# Changing a minibinder against a Pseudomonas DUF3077 protein

The target is a DUF3077 domain-containing protein from an unclassified Pseudomonas.

Target sequence: MTDYLETTALPFGMRDSRQQPFFSVNAGISLEDALCHLSHLLGCAYESTYELADGDGVEKRLAWSALHHIEGAKGLVDALILKN

Starting binder: SKKRIKRILKRIKKNHKFFSEKIVEENPDFKEQAESIKEDLEELLEEFDKDGNIHEEILEFPQKLIQFILAVIISRLSKKSGSS

Co-folded model of the target and the binder:
């Protein structure tokens, strides 16, 4: 049953000058906890995406915020799928 | 727990509904994609209520949802590029 799934360790996100990802999903996060955090990340991405408007400046930061939260959400899903 | 997972899925469904209604009003091209995700979430919740088991598609709906948000982000950024 999928409710016994746990994450595997999976680096994700933007990379530093040595190509090391800034973030990683920790191993052993339960499916419940991963889904809870996924829901939060998606909610943040929704708000940032909805507030996007034409123009530069603040709109670029909102776009980066939405993409950052989506990267986290994708990392969580990938870490659940790639386990074992 | 199963009750917790159900609450998380219901919150994801509610947040998707609010987000997608605003997005589809702005751009009807997203209507079919938004409705497909809504129907998947409703079906997942019904199957979960019926037999109490977590099904394989619990991992598939997040991928569809992530793709939808990404498409919306790209669309909003492209509107800036297409302005004269």
């Amino acid at each position: 049953m999928t409710d016994y799934l746990e994450t595997t360790a999976l680096p994700f996100g933007m990379r530093d000058s040595r190509q090391q990802p800034f973030f990683s999903v920790n191993a052993g996060i339960s499916l419940e906890d991963a889904l809870c955090h996924l829901s939060h990340l998606l909610g943040c991405a929704y708000e940032s995406t909805y507030e996007l408007a034409d123009g530069d400046g603040v709109e670029k930061r909102l776009a980066w915020s939405a993409l950052h939260h989506i990267e986290g959400a994708k990392g969580l899903v990938d870490a659940l799928i790639l386990k074992n | 727990s199963k009750k917790r997972i159900k609450r998380i899925l219901k919150r994801i469904k509610k947040n998707h509904k609010f987000f997608s209604e605003k997005i589809v009003e702005e751009n009807p091209d997203f209507k079919e994609q938004a409705e497909s995700i809504k129907e998947d979430l409703e079906e997942l919740l019904e199957e979960f209520d019926k037999d109490g088991n977590i099904h394989e598609e619990i991992l598939e709906f997040p991928q569809k949802l992530i793709q939808f948000i990404l498409a919306v982000i790209i669309s909003r950024l492209s509107k800036k590029s297409g302005s004269s």

All structures and effects on binding described here come from computer prediction, not from laboratory measurement.

Mutant 1 puts valine in place of the binder's Ile8 and methionine in place of Gln63. It is predicted to bind more weakly than the parent sequence, the best design so far. Ile8, in helix 1, rests against the target's Leu35 and Cys36, while Gln63, in helix 3, only grazes its Val77 and Ile81. Shortening Ile8 may loosen a hydrophobic contact, but the mutant cannot be placed reliably on the target, and either change could be responsible.

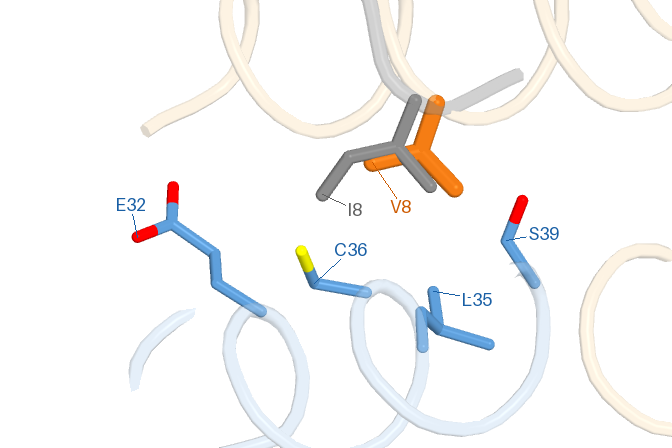
Valine in place of Ile8 near the target's Leu35 and Cys36, with the old side chain gray, the new one orange and target residues blue. Only one of the repeated predictions is pictured each time, with dashes for its possible hydrogen bonds; the text goes by what most predictions agree on, which may be fewer bonds.

Mutant 2 has aspartate in place of Ile8 and alanine in place of Lys22, both in helix 1. Predicted binding weakens, and the pose is uncertain. Aspartate would bring a charge to the target's nonpolar Leu35 and Cys36, and alanine lacks the long chain that Lys22 lays against the target's Tyr50. Both could be costly.

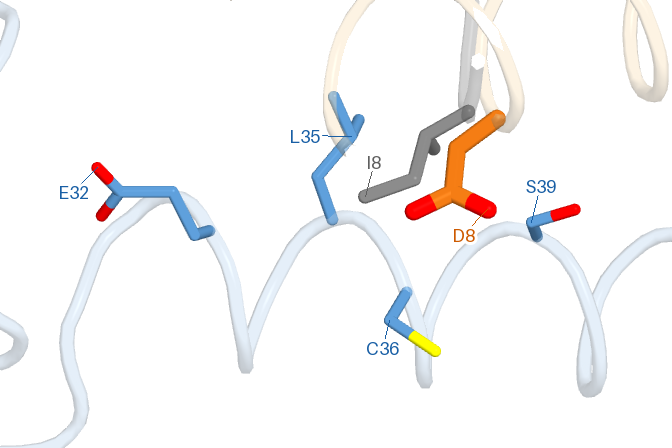
Aspartate in place of Ile8, beside the target's Leu35 and Cys36.

Mutant 3, with asparagine in place of Phe19 in helix 1, is predicted to bind far more weakly. The parent's phenyl ring lies against the target's Tyr46 and Thr49. No dependable complex emerges, but a small polar amide is probably a poor substitute for that broad hydrophobic surface.

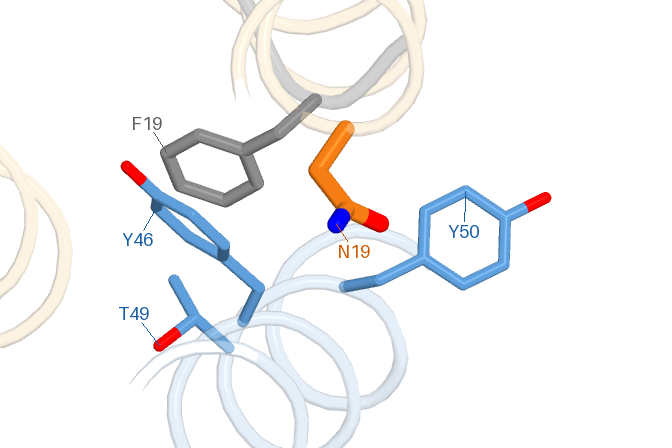
Asparagine in place of Phe19, with the target's Tyr46, Thr49 and Tyr50.

Mutant 4 combines isoleucine in place of His16 with alanine in place of Ile54. Modelled binding is much weaker, with no trustworthy pose. In the parent, His16 in helix 1 just brushes the target's Tyr46, and Ile54, in a loop, leans on the target's Thr2. These modest contacts do not explain so large a loss.

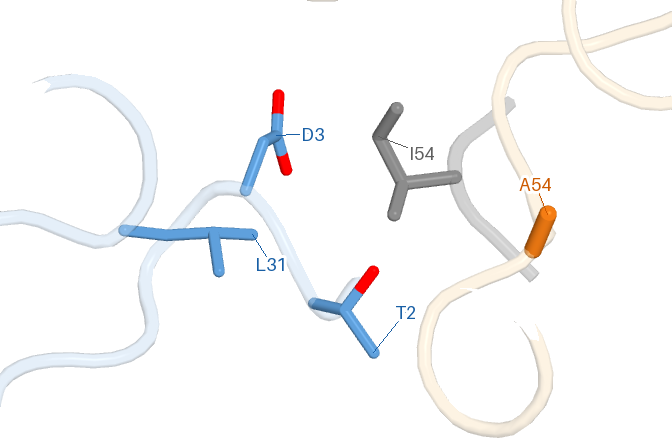
Alanine in place of Ile54 near the target's Thr2 and Asp3, with the mutant laid onto the parent's pose.

Mutant 5 uses serine in place of Val72 in helix 3 and is expected to bind more weakly. Valine meets the target's Thr49 with a branched, nonpolar side chain. Serine is smaller and polar, so it may cover that spot less well, although the mutant's position is unresolved.

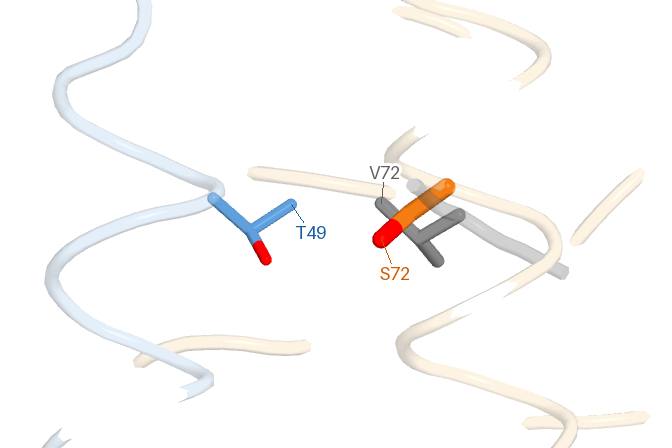
Serine in place of Val72, next to the target's Thr49.

Mutant 6 places glutamate at Arg4, early in helix 1. The prediction is weaker binding, without a settled pose. Arg4 lies along the target's Glu32 and forms a salt bridge with its Asp33. Reversing the charge likely turns attraction to this acidic pair into repulsion.

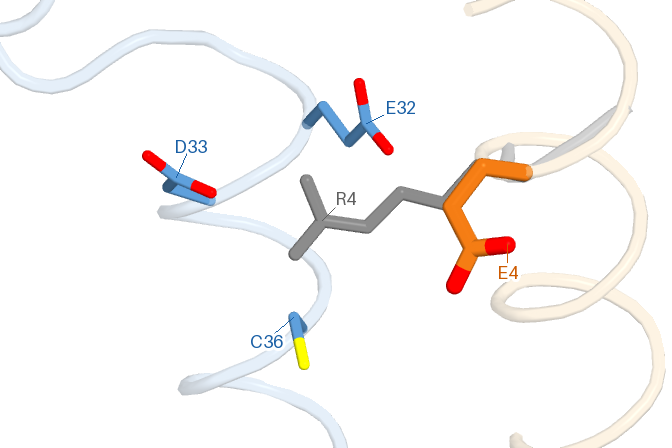
Glutamate in place of Arg4, near the target's Glu32 and Asp33.

Mutant 7 pairs valine in place of Ile8 with alanine in place of Ile69, and is predicted to bind more weakly. Ile8 covers the target's Leu35 and Cys36, and Ile69, in helix 3, sits against its Tyr46 and Ile70. Both changes remove hydrophobic bulk, a plausible cause, though the pose is too uncertain to check.

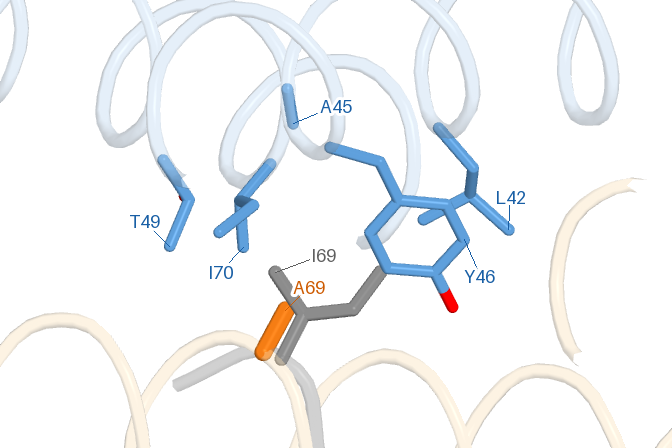
Alanine in place of Ile69, among the target's Leu42, Tyr46 and Ile70.

Mutant 8 carries methionine in place of Phe19 and phenylalanine in place of Leu77. Computed binding is weaker. Methionine is hydrophobic but lacks the flat ring that meets the target's Tyr46 and Thr49. In helix 3, phenylalanine may be too bulky where leucine touches the target's Ala63. With no reliable complex, both ideas remain guesses.

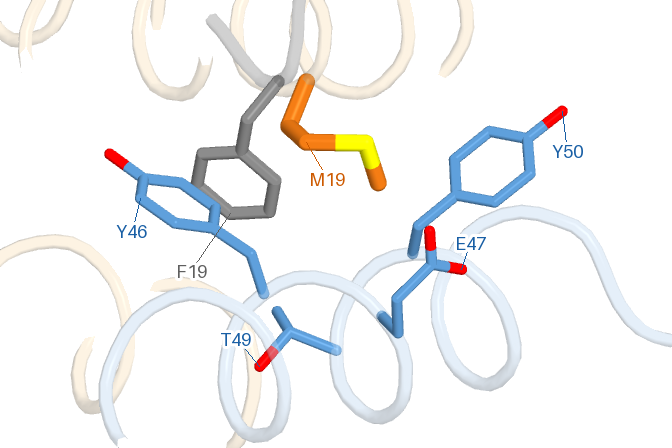
Methionine in place of Phe19, with the target's Tyr46, Thr49 and Tyr50.

Mutant 9 has tyrosine in place of Ile8 and methionine in place of Ile73. It is predicted to bind more weakly and finds no clear pose. Tyrosine may crowd the target's Leu35 and Cys36, while flexible methionine may fit poorly where Ile73, in helix 3, meets the target's Thr49, Ala66 and Leu67. Ile8 has never been changed alone, so its role is unproven.

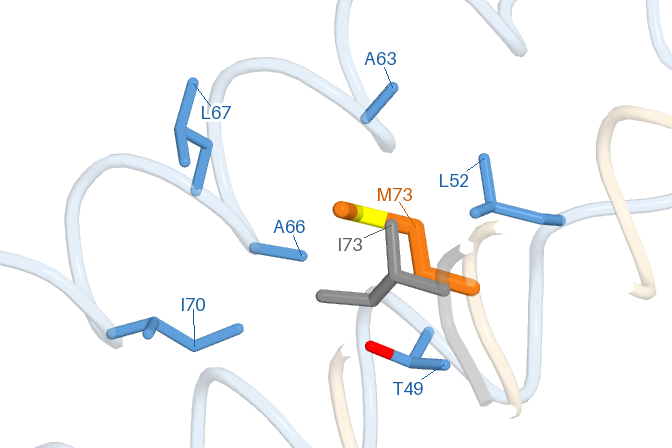
Methionine in place of Ile73, near the target's Thr49, Ala66 and Leu67.

Mutant 10 puts lysine in place of Glu26 in helix 1. It is predicted to bind far more tightly and becomes the parent sequence. Glutamate had no lasting contact, whereas lysine reaches the target's Asp54, forming a salt bridge and a hydrogen bond to its backbone. Replacing a like charge with an opposite one probably anchors this end of the helix.

Other contacts shift too. The binder's His16 now lies against the target's Tyr46 and hydrogen bonds to it, while the binder's Asn15 leaves that tyrosine. The binder's Phe19 trades the target's Thr49 for Glu47.

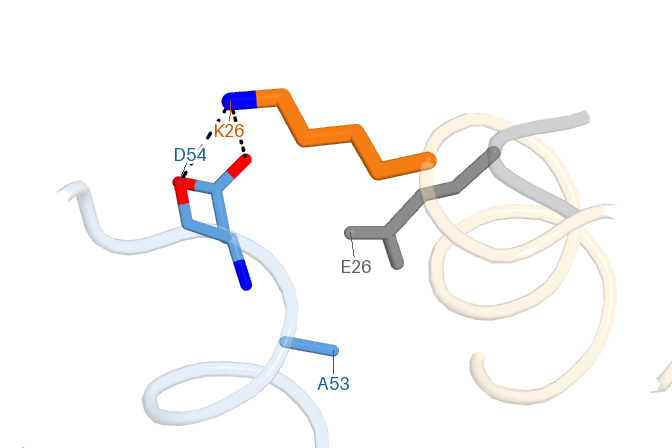
Lysine in place of Glu26, beside the target's Ala53 and Asp54.

Mutant 11 has alanine in place of Arg11 in helix 1 and phenylalanine in place of Leu59 in helix 3. Predicted binding is about the same, so neither is kept. Alanine, like arginine, only skims the target's Ser39, and phenylalanine preserves leucine's hydrophobic contact with the target's Leu80 and Ile81. The binder's Ile54 also picks up the target's Leu5, to no evident benefit.

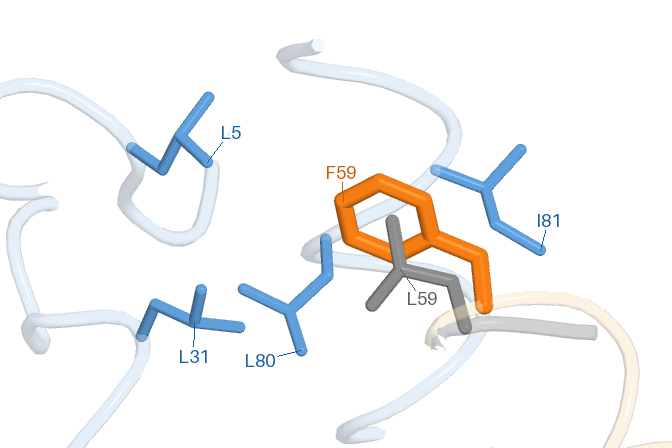
Phenylalanine in place of Leu59, with the target's Leu80 and Ile81.

Mutant 12 introduces valine in place of Ile23 and tyrosine in place of Lys26, both in helix 1. Binding is predicted to be far weaker. Valine loses isoleucine's hold on the target's Tyr50 and Ala53. Tyrosine merely grazes that alanine and gives up the salt bridge and hydrogen bond to the target's Asp54. The shifts at the binder's Asn15, His16 and Phe19 seen in mutant 10 also reverse. This fits an anchoring role for Lys26, though the valine may share the blame.

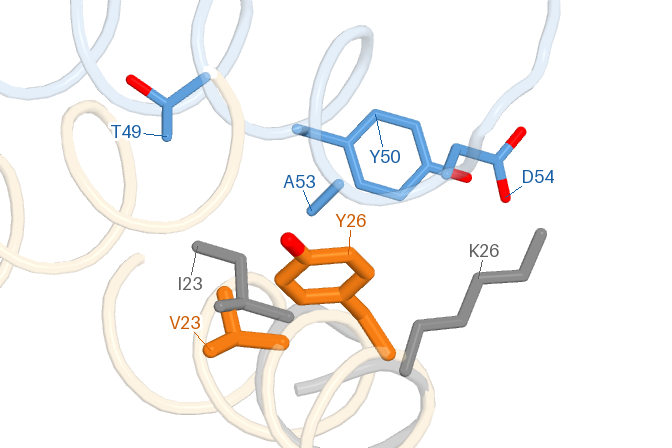
Tyrosine in place of Lys26 and valine in place of Ile23, near the target's Tyr50, Ala53 and Asp54.

Mutant 13 puts glutamine in place of His55 and serine in place of Pro62, both in helix 3. It is predicted to bind more tightly, and both changes enter the parent sequence. Histidine had no stable partner, but glutamine hydrogen bonds to the backbone of the target's Asp3 and Leu5 and nestles against its Tyr4, Leu5 and Leu31. An amide suits such exposed loop backbone because it can both donate and accept hydrogen bonds.

Serine touches the target's Leu38 and Val77 more lightly than proline did, but removing a proline may steady the helix, so neither change can take sole credit. Elsewhere, the binder's Ile23 gains the target's Tyr46, while the binder's Ile54 and Ile69 lose the target's Thr2 and Thr49, respectively.

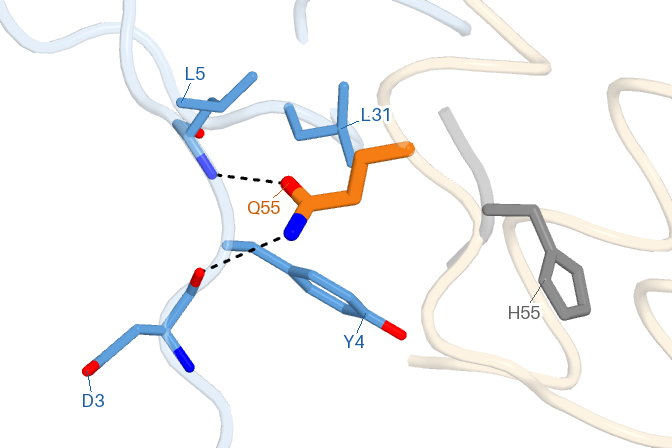
Glutamine in place of His55 with the target's Asp3, Tyr4, Leu5 and Leu31, the old binder laid onto the new pose.

Mutant 14, with histidine in place of Arg11, leaves predicted binding essentially unchanged and is not adopted. Both side chains only brush the target's Ser39, suggesting that this helix 1 position contributes little.

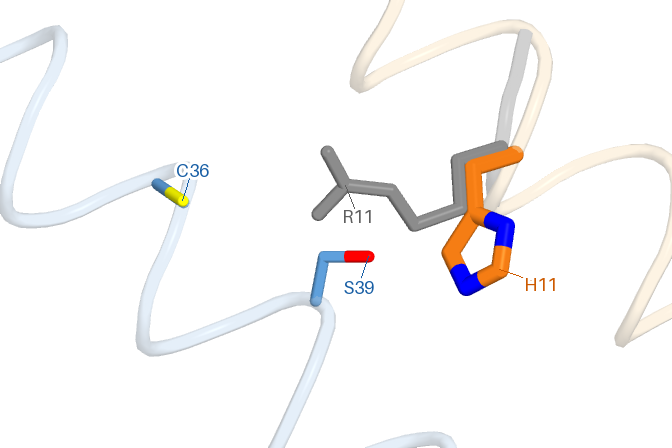
Histidine in place of Arg11, near the target's Cys36 and Ser39.

Mutant 15 has valine in place of Ile73 and arginine in place of Leu77. It is expected to bind about as tightly as the parent, which stays. Valine keeps the target's Thr49 and Leu67 but loses Ala66, and arginine meets the target's Leu67 instead of Ala63. The binder's Ile66 gains the target's Leu42. These small losses and gains may cancel.

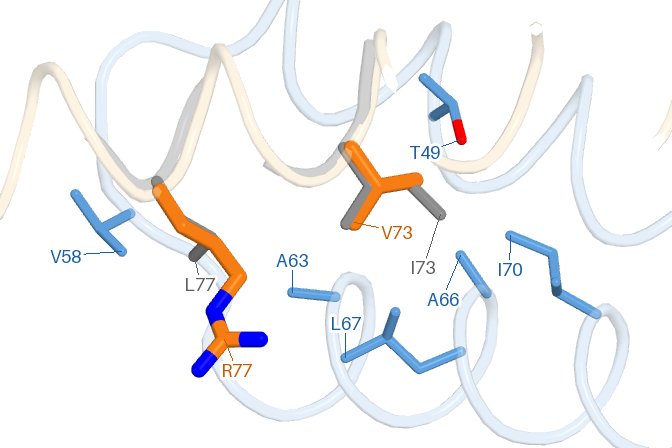
Valine in place of Ile73 and arginine in place of Leu77, with the target's Thr49, Ala63, Ala66 and Leu67.

Mutant 16 places glutamine at Lys80 in helix 3. Modelled binding hardly moves, and lysine is retained. In this parent it only grazes the target's loop residues Gly57 and Val58, so little seems to be lost when glutamine makes no persistent contact.

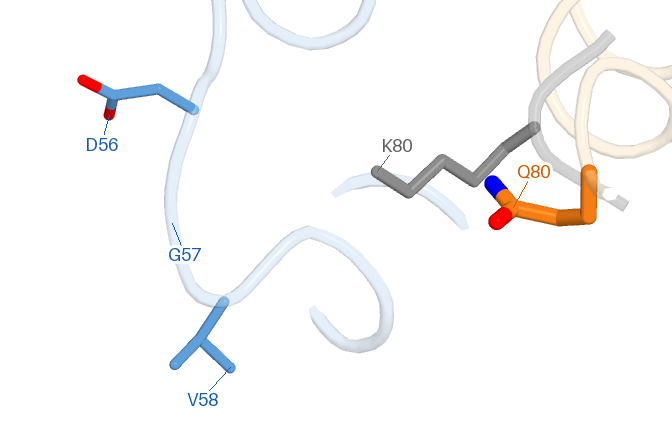
Glutamine in place of Lys80, beside the target's Asp56, Gly57 and Val58.

Mutant 17 tries tyrosine in place of Ile69 and is predicted to bind more weakly. Tyrosine meets the same target residues as isoleucine: Leu42, Tyr46 and Ile70. The binder's Ile66 gains the target's Leu38, but the binder's His16 and Leu65 no longer sit snugly against the target's Tyr46. The larger ring may be disturbing its neighbours.

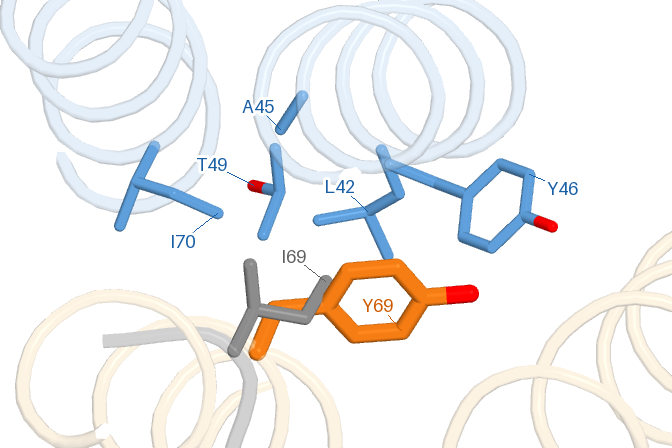
Tyrosine in place of Ile69, among the target's Leu42, Tyr46 and Ile70.

Mutant 18 combines tyrosine in place of Ile73 with valine in place of Arg76, both in helix 3. Tighter binding is predicted, and both are kept. Tyrosine gives up the target's Thr49, retains Ala66 and Leu67, and adds Leu52, Ala63 and Ile70, with a hydrogen bond to the Ala63 backbone. Valine takes over arginine's contact with the target's Leu52 and Ala53, without bringing a charge to those nonpolar residues.

The binder's Leu77 loses the target's Ala63, but its Lys80 gains a hydrogen bond to the target's Leu52 backbone. The binder's Lys26 and Ser62 also settle against the target's Tyr50 and Val77, respectively. The tyrosine's wider reach could explain the gain, but it was not tested alone.

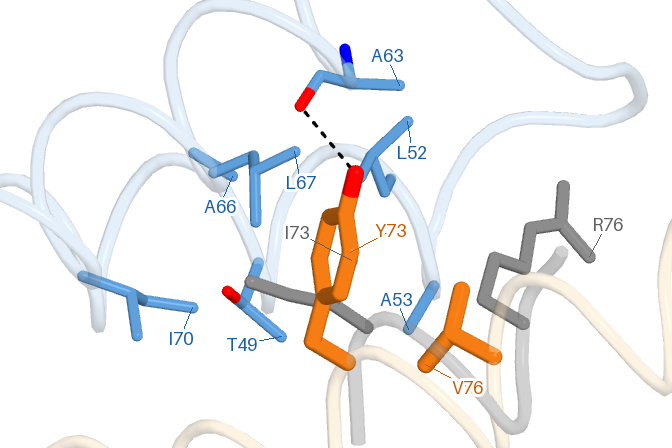
Tyrosine in place of Ile73 and valine in place of Arg76, with the target's Leu52, Ala53, Ala63, Leu67 and Ile70.

Mutant 18 is the best design overall, carrying Lys26, Gln55, Ser62, Tyr73 and Val76. It is predicted to bind far more tightly than the starting binder, and its interface is modelled with confidence.

Final binder: SKKRIKRILKRIKKNHKFFSEKIVEKNPDFKEQAESIKEDLEELLEEFDKDGNIQEEILEFSQKLIQFILAVYISVLSKKSGSS

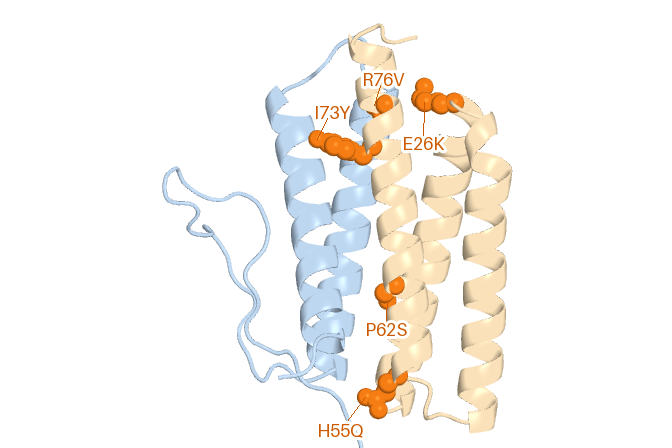
The final complex, with the target pale blue, the binder pale orange and side chains that differ from the start shown as orange spheres.

The predictions favor a binder that covers the target's helices with hydrophobic side chains from helices 1 and 3 and meets its acidic patches with positive charge. The clearest cases are the binder's Lys26 opposite the target's Asp54, Arg4 opposite its Glu32 and Asp33, and aromatic Phe19 against its Tyr46. Medium-sized nonpolar residues suit binder positions 69 and 72, and probably 8 and 23. The binder's His16 adds a hydrogen bond to the target's Tyr46.

The predictions also favor side chains that reach the target's backbone, namely the binder's Gln55 and Tyr73, with the caveat that they arrived alongside Ser62 and Val76, respectively. Binder position 11 appears tolerant, and position 59 seems to accept either leucine or phenylalanine. The choices to avoid are acidic residues at binder positions 4 and 26, small polar ones at 19 and 72, and a bulky ring at 69.